# A minibinder against an ArsR family transcriptional regulator

The target is an ArsR family transcriptional regulator from Eubacteriales.

Target sequence: MSNKYAENVGLFKALADMNRLMIVDMLSCGELCACNILEKFHITQPTLSHHMKILCDCGLVSGRKEGKWMYYSLNSEKVQDFKNFLCAITIDKEDCICKEGECNCGKE

Starting binder sequence: SPDRRKIAESMQVVNELASDYSPEVVSALREIIEEAKSLEEVKEGVRRVAEVDSEAEEMMEFLKEVWEQ

Folding the sequences together gives this model.
């Protein structure tokens, strides 16, 4: 029993920042070192650490340490689940939340 | 000096994180850093706020990256 709305609200909140959207876009091409990400922004390393913590905590990004460097990649399964969620709540469907409760949605 | 640089970078980090934290916490940390005459005053002031505010505690963990350079 999971609350899919509560789980996915966290993902929307994590992406409600221009830097984090750009970071996700950059990672779409493959794994990147924190240094490569930092070169594209005029922010401090602690600020990048902050953004990456948010993206990792929500599950969209996975981090790994190799030596002294952090490397980041998209969690493709989590990204796909998120895309599926957005699709599911925006299409006309028989099992919509309104129809389960005998709703009069759609009456003029 | 190294301390002055770290104090300046601490302010930069607070300003860069501001959009993800409450205005009240951000304002408190800015005032602490602005009024501090040493890095130790910054650390002590931030720790005091972090003792009673979870957002400040989170921000302090990122500030430690500056302080521990």
């Amino acid at each position: 029993m999971s609350n899919k709305y509560a789980e996915n609200v966290g993902l929307f909140k994590a992406l409600a920042d221009m830097n984090r959207l750009m970071i996700v876009d950059m990672l779409s091409c493959g794994e990147l070192c924190a240094c490569n990400i930092l070169e594209k922004f005029h922010i401090t390393q602690p600020t990048l650490s902050h953004h990456m913590k948010i993206l990792c905590d929500c599950g969209l990004v996975s981090g790994r340490k190799e030596g002294k460097w952090m490397y980041y990649s998209l969690n493709s399964e989590k990204v796909q689940d998120f895309k599926n969620f957005l699709c599911a709540i925006t299409i006309d469907k028989e099992d919509c939340i309104c129809k389960e409760g005998e709703c009069n949605c759609g009456k003029e | 000096s190294p301390d002055r640089r770290k104090i300046a970078e601490s302010m930069q980090v607070v300003n860069e994180l501001a959009s993800d934290y409450s205005p009240e916490v951000v304002s408190a940390l800015r005032e602490i850093i602005e009024e501090a005459k040493s890095l130790e005053e910054v650390k002590e002031g931030v720790r005091r706020v972090a003792e009673v505010d979870s957002e400040a505690e989170e921000m302090m963990e990122f500030l430690k990256e500056v302080w521990e350079q």

Nothing here rests on measurement: all structures and outcomes are computed predictions.

## Helix 1, the adjoining loop and helix 4

The first variant puts asparagine in place of Glu9 and proline in place of Glu16, both in binder helix 1. Glu9 only grazes target Thr44 and Pro46. Glu16 packs against target Ile43 and Thr47 and hydrogen-bonds to Thr44, Thr47 and the Thr44 backbone. Modeling suggests that the binder loses affinity, so the starting design remains the current lead. No reliable pose emerges. Proline cannot supply those bonds and tends to disrupt helices, which makes it the likelier cause, although the two substitutions are not separated.

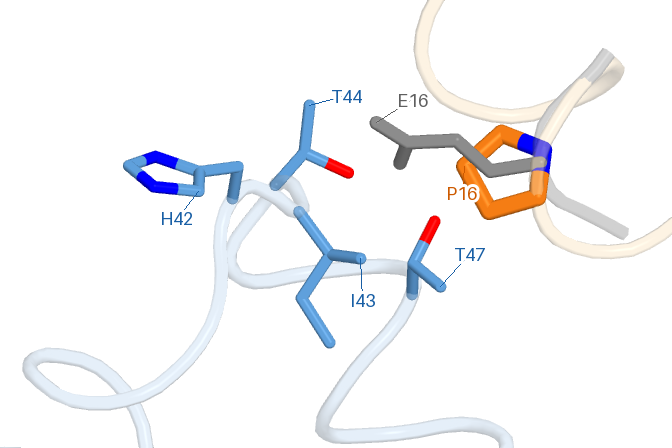
Proline in place of Glu16, overlaid on the earlier pose near target Ile43, Thr44 and Thr47, with the old side chain gray, the new one orange and target residues blue. Dashes in these pictures mark polar contacts in a single prediction; only those that persist from model to model count as bonds in the text.

In helix 4, glutamine is tried in place of Glu65, which rests on target Pro46 and hydrogen-bonds to Ser49. Predicted binding is about level with the current lead, and the substitution is not kept. Glutamine makes both contacts, suggesting that the negative charge is dispensable here.

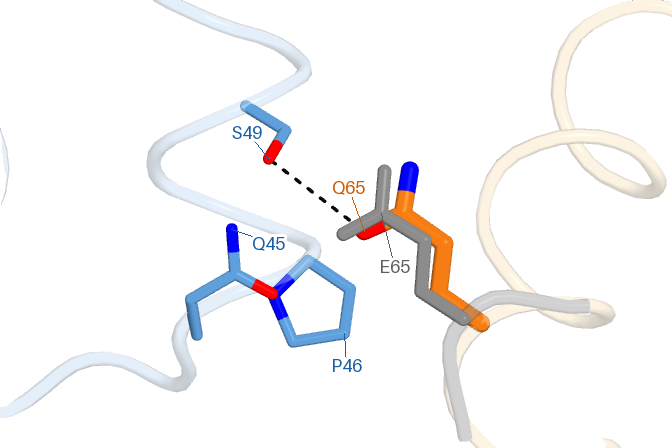
Glutamine in place of Glu65, beside target Gln45, Pro46 and Ser49.

The next variant has tyrosine in place of Ser19, which brushes target Asp17, and glutamine in place of Tyr21, a loop residue lying against target His50. Interaction is predicted to be strongly disfavored, and both are discarded. The binder cannot be placed with confidence. Added bulk at position 19 or the missing ring at 21 could be responsible.

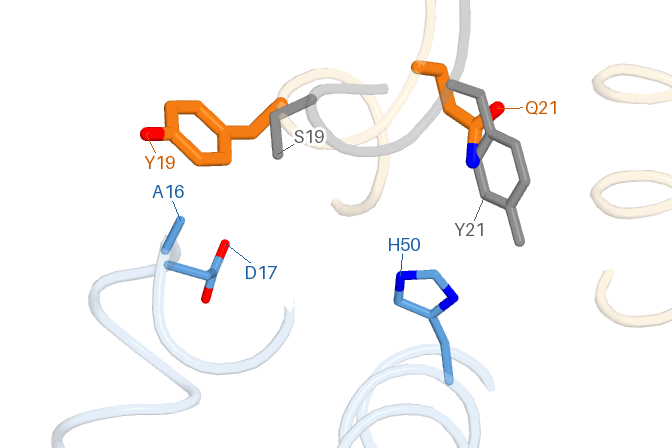
Tyrosine in place of Ser19 and glutamine in place of Tyr21, with target Ala16, Asp17 and His50.

Tyrosine in place of Phe62 adds a hydroxyl to a helix 4 ring that packs against target Ser49, His50 and Lys53. Against the current lead, this variant is computed to be better, and it becomes the new lead. The ring keeps Ser49 and His50 but exchanges Lys53 for Pro46, while binder Glu65 loses its bond to Ser49. A more polar ring may suit this partly polar surface, though no new hydrogen bond accounts for the gain.

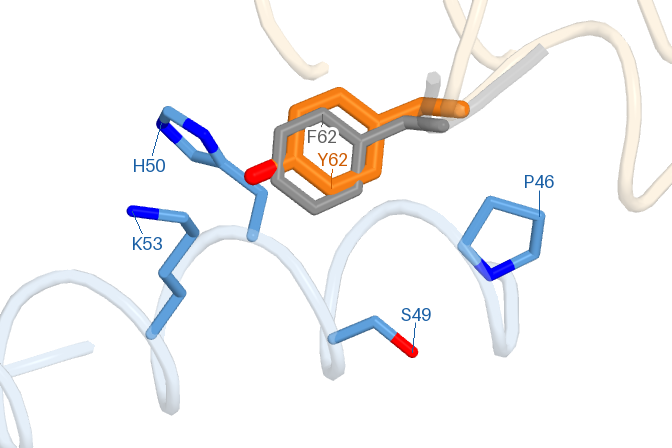
Tyrosine in place of Phe62, among target Pro46, Ser49, His50 and Lys53.

## The surface around target Thr44, Thr47 and His50

Glutamine in place of Glu16 removes the charge from the side chain that bonds to target Thr44 and Thr47 and, in the current lead, packs against both and Ile43. The model indicates a large loss of affinity, and glutamate stays. Gln16 still bonds to both threonines, and its backbone bonds to target His51, but it loses its packing on Thr44 and its bond to that residue's backbone. Thr44 immediately precedes a target helix, where backbone NH groups are typically exposed, so a charged acceptor probably fits better than a neutral amide.

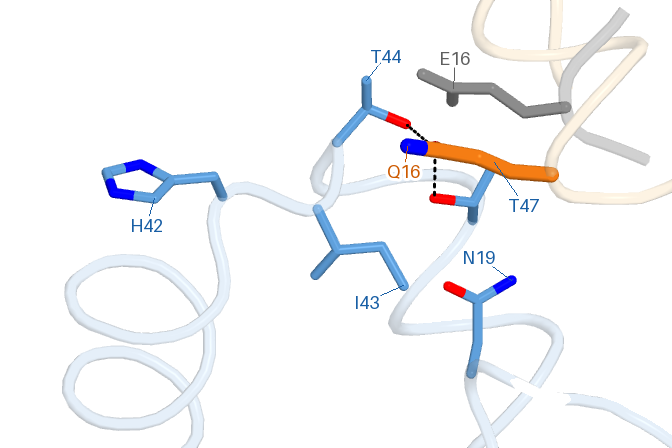
Glutamine in place of Glu16, with target Asn19, Ile43, Thr44 and Thr47.

Another variant combines tyrosine in place of Leu17, which sits against target Thr47 and His50, with histidine in place of Tyr62, which covers target Pro46, Ser49 and His50. Predicted binding falls far below that of the current lead, which stands. No dependable pose is found. Crowding at position 17 and reduced coverage at 62 are both plausible and cannot be told apart.

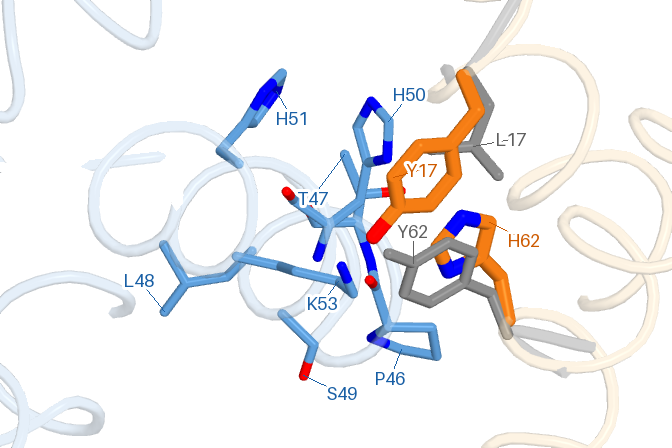
Tyrosine in place of Leu17 and histidine in place of Tyr62, overlaid on the earlier pose near target Pro46, Thr47, Ser49 and His50.

Methionine in place of Glu16 sets a nonpolar chain where the carboxylate bonds to target Thr44 and Thr47. With this substitution, interaction is expected to be heavily disfavored, and it is dropped. Met16 packs against target Asn19, Ile43 and Thr47, and its backbone bonds to His51, but the threonine bonds disappear. The pose shifts, and binder Gln12 and Val13 no longer pack against Thr44. As with glutamine, new contacts elsewhere seem unable to replace the carboxylate.

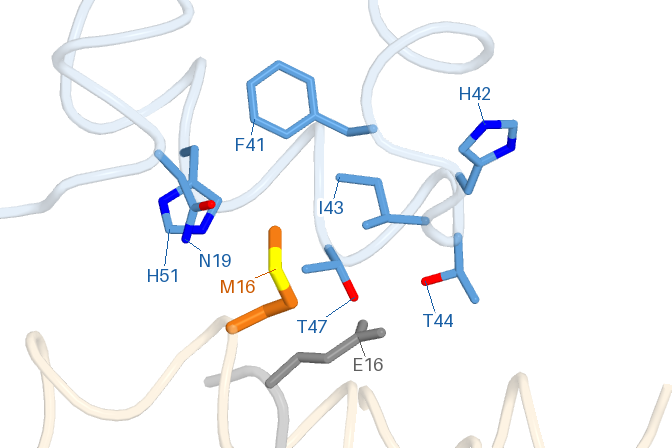
Methionine in place of Glu16, with target Asn19, Ile43, Thr44, Thr47 and His51.

Glutamate in place of Asp20 lengthens a helix 1 side chain that forms a salt bridge with target Arg20, bonds to and packs against His50, and lies near the like charge of Asp17. The computed result is worse than the current lead, so aspartate stays. Glu20 retains all these contacts and binder Glu65 regains its bond to target Ser49, but binder Tyr21 leaves His50 and Tyr62 leaves Pro46. The extra methylene may ease the neighboring rings away from the target.

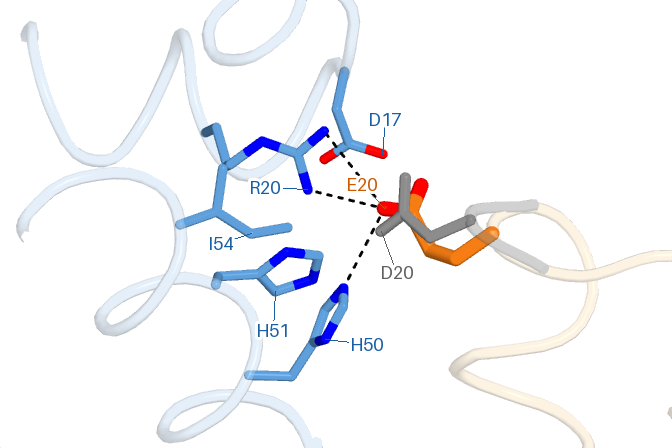
Glutamate in place of Asp20, with target Asp17, Arg20 and His50.

Leucine in place of Tyr21 exchanges the ring lying against target His50 for a branched aliphatic group. Modeling points to a steep drop in affinity, and the current lead is unchanged. The complex has no trustworthy pose. Hydrophobicity alone is apparently insufficient, perhaps because a flat ring meets the histidine better.

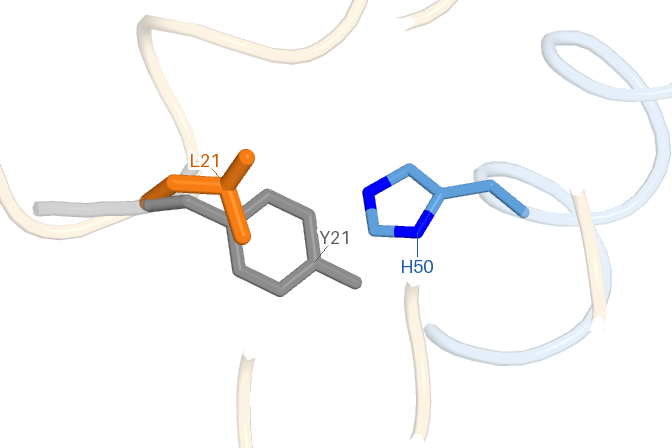
Leucine in place of Tyr21, near target His50.

## Target Pro46 and His50 and the edges of the site

Threonine is tried in place of Glu65, whose only contact in the current lead is with target Pro46. Predicted binding is essentially flat, and threonine is not adopted. The shorter side chain still reaches Pro46, again suggesting that this position needs no charge.

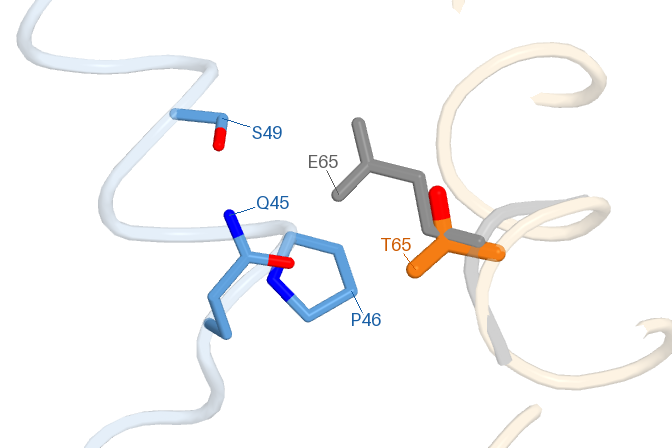
Threonine in place of Glu65, beside target Gln45, Pro46 and Ser49.

Glutamate in place of Tyr21 substitutes an acid for the ring against target His50. Interaction is predicted to be much less favorable, and tyrosine is retained. No convincing pose results. As with leucine, loss of the ring is the simplest explanation, and another negative charge beside binder Asp20 may compound it.

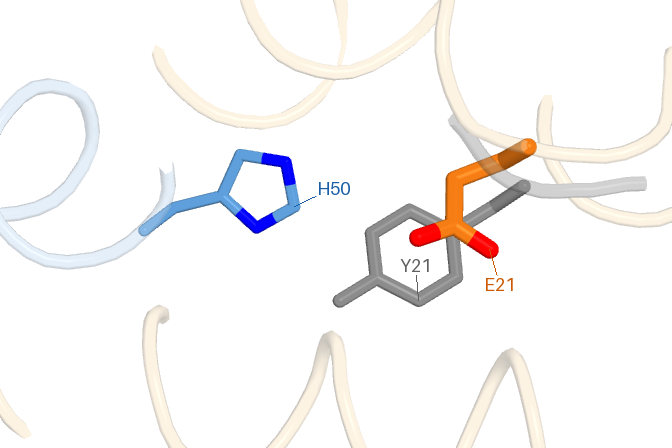
Glutamate in place of Tyr21, near target His50.

Two side chains are then enlarged, with phenylalanine in place of Val13 and tryptophan in place of Tyr62. Val13 packs against target Thr44 and Pro46, and Tyr62 against Pro46, Ser49 and His50. Relative to the current lead, the pair is computed to be far worse and is set aside. The model cannot settle on a pose. Either larger ring might overfill the space around Pro46.

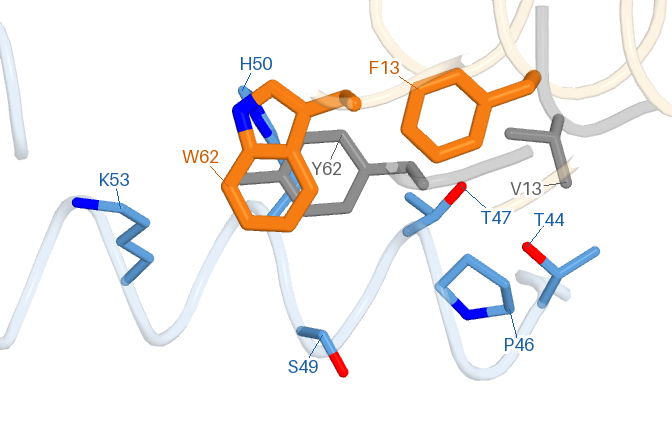
Phenylalanine in place of Val13 and tryptophan in place of Tyr62, with target Thr44, Pro46, Ser49 and His50.

A further variant has glutamate in place of Arg4, which makes no lasting target contact, and isoleucine in place of Leu17, which packs against target Thr47 and His50. Modeling suggests a gain in affinity, and both enter the current lead. Glu4 also lacks a steady contact, and Ile17 keeps leucine's partners. Binder Glu65 recovers its bond to target Ser49, while Glu16 stops packing on Thr44 and Tyr62 on Pro46. Isoleucine may fit more closely, or the charge reversal may help indirectly, but neither is tested alone.

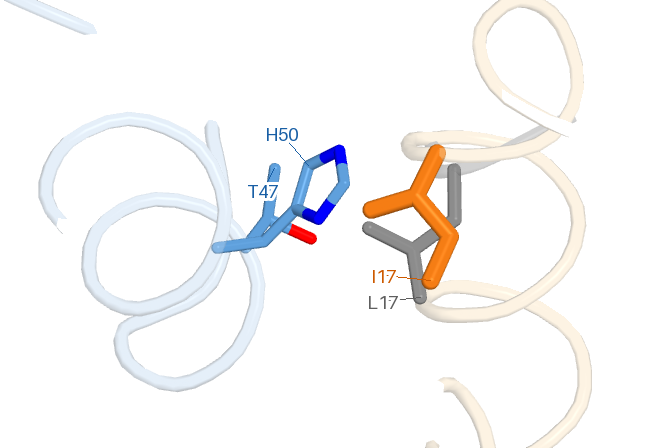
Isoleucine in place of Leu17, against target Thr47 and His50.

Methionine in place of Gln12 makes a helix 1 contact with target Thr44 nonpolar. Predicted binding is down on the current lead, so glutamine stays. Met12 touches the same residue, and the contacts leave the decline unexplained.

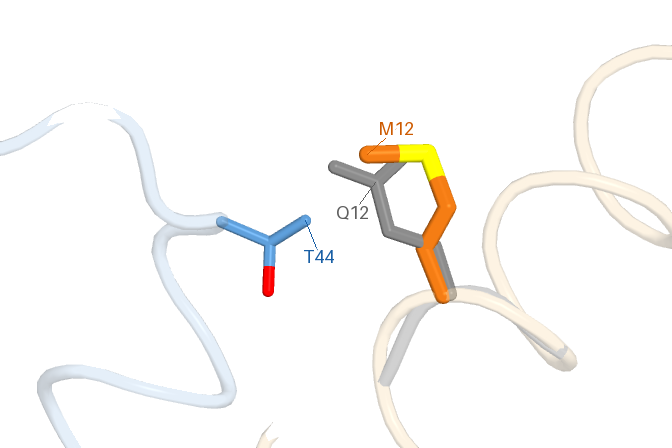
Methionine in place of Gln12, beside target Thr44.

Methionine is also tried in place of Glu65, which now rests on target Pro46 and bonds to Ser49. Interaction is expected to be favored, and this variant becomes the current lead. Met65 gives up the hydrogen bond and packs against both residues. Since glutamine and threonine make little difference, the gain probably comes from a long nonpolar chain covering this patch rather than from removing the charge.

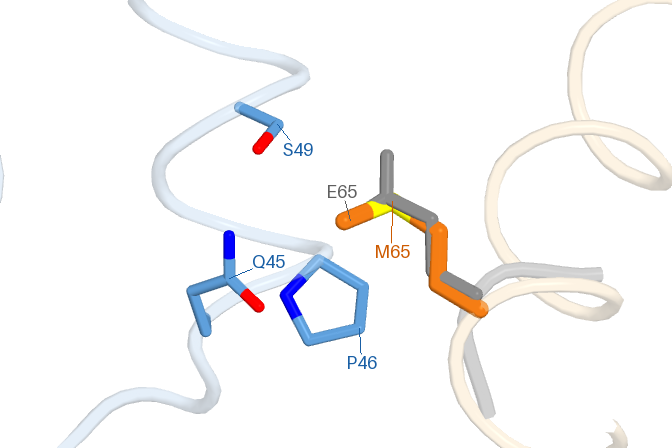
Methionine in place of Glu65, beside target Gln45, Pro46 and Ser49.

Arginine is tried in place of Tyr21, which in the current lead both packs against target His50 and hydrogen-bonds to it. The computed outcome is far worse, and the substitution is rejected. Arg21 leaves His50 for a salt bridge with target Asp17, close to the like charge of target Arg20. The pose shifts, with binder Val13 losing Thr44 and Pro46 and Ile17 losing Thr47. A salt bridge apparently cannot make up for the lost ring.

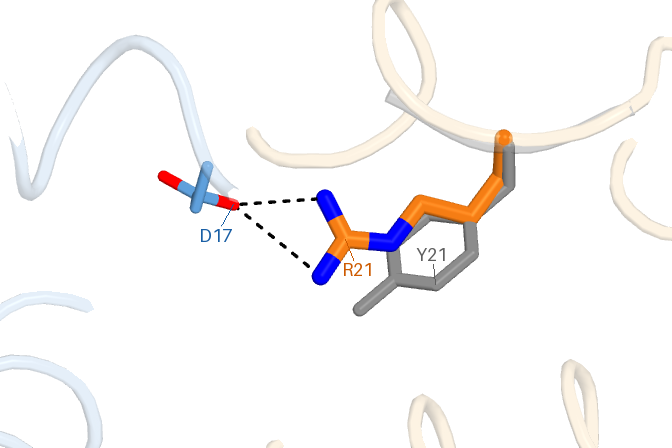
Arginine in place of Tyr21 near target Asp17, with the old binder overlaid on the new pose.

## What the target asks of a binder

The best design carries Glu4, Ile17, Tyr62 and Met65. It is predicted to be far better than the starting design, with a confidently modeled interface.

Final binder sequence: SPDERKIAESMQVVNEIASDYSPEVVSALREIIEEAKSLEEVKEGVRRVAEVDSEAEEMMEYLKMVWEQ

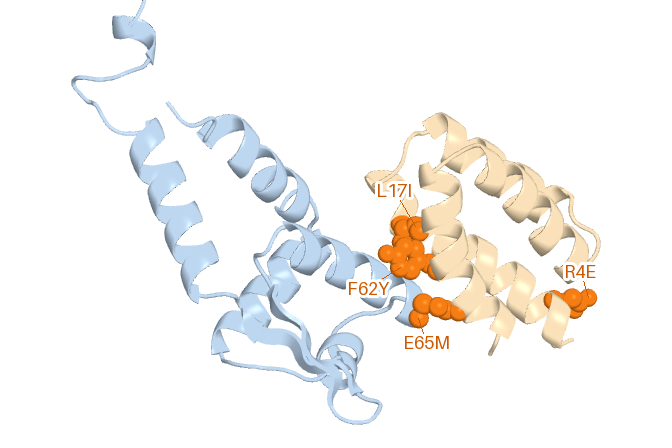
The final complex, with the target pale blue, the binder pale orange and side chains that differ from the start as orange spheres.

The predictions favor two anchors on the binder: a glutamate at position 16, bonded to target Thr44 and Thr47, and a tyrosine at 21 against target His50. Every replacement tried at either position fares worse. Between them, position 20 suits the short aspartate, which pairs with target Arg20 and bonds to His50.

Around these anchors, the models favor moderately sized packing residues: valine at 13 against target Thr44 and Pro46, and isoleucine at 17 against Thr47 and His50, although its benefit is seen only together with Glu4. Glutamine is preferred to methionine at 12. On helix 4, tyrosine at 62 and methionine at 65 best cover target Pro46, Ser49 and His50.

The predictions argue against neutralizing position 16, removing the ring at 21 or lengthening the acid at 20. Proline in helix 1, aromatic residues at 13, 17 or 19, and histidine or tryptophan at 62 also warrant caution, though each appears only in a paired substitution.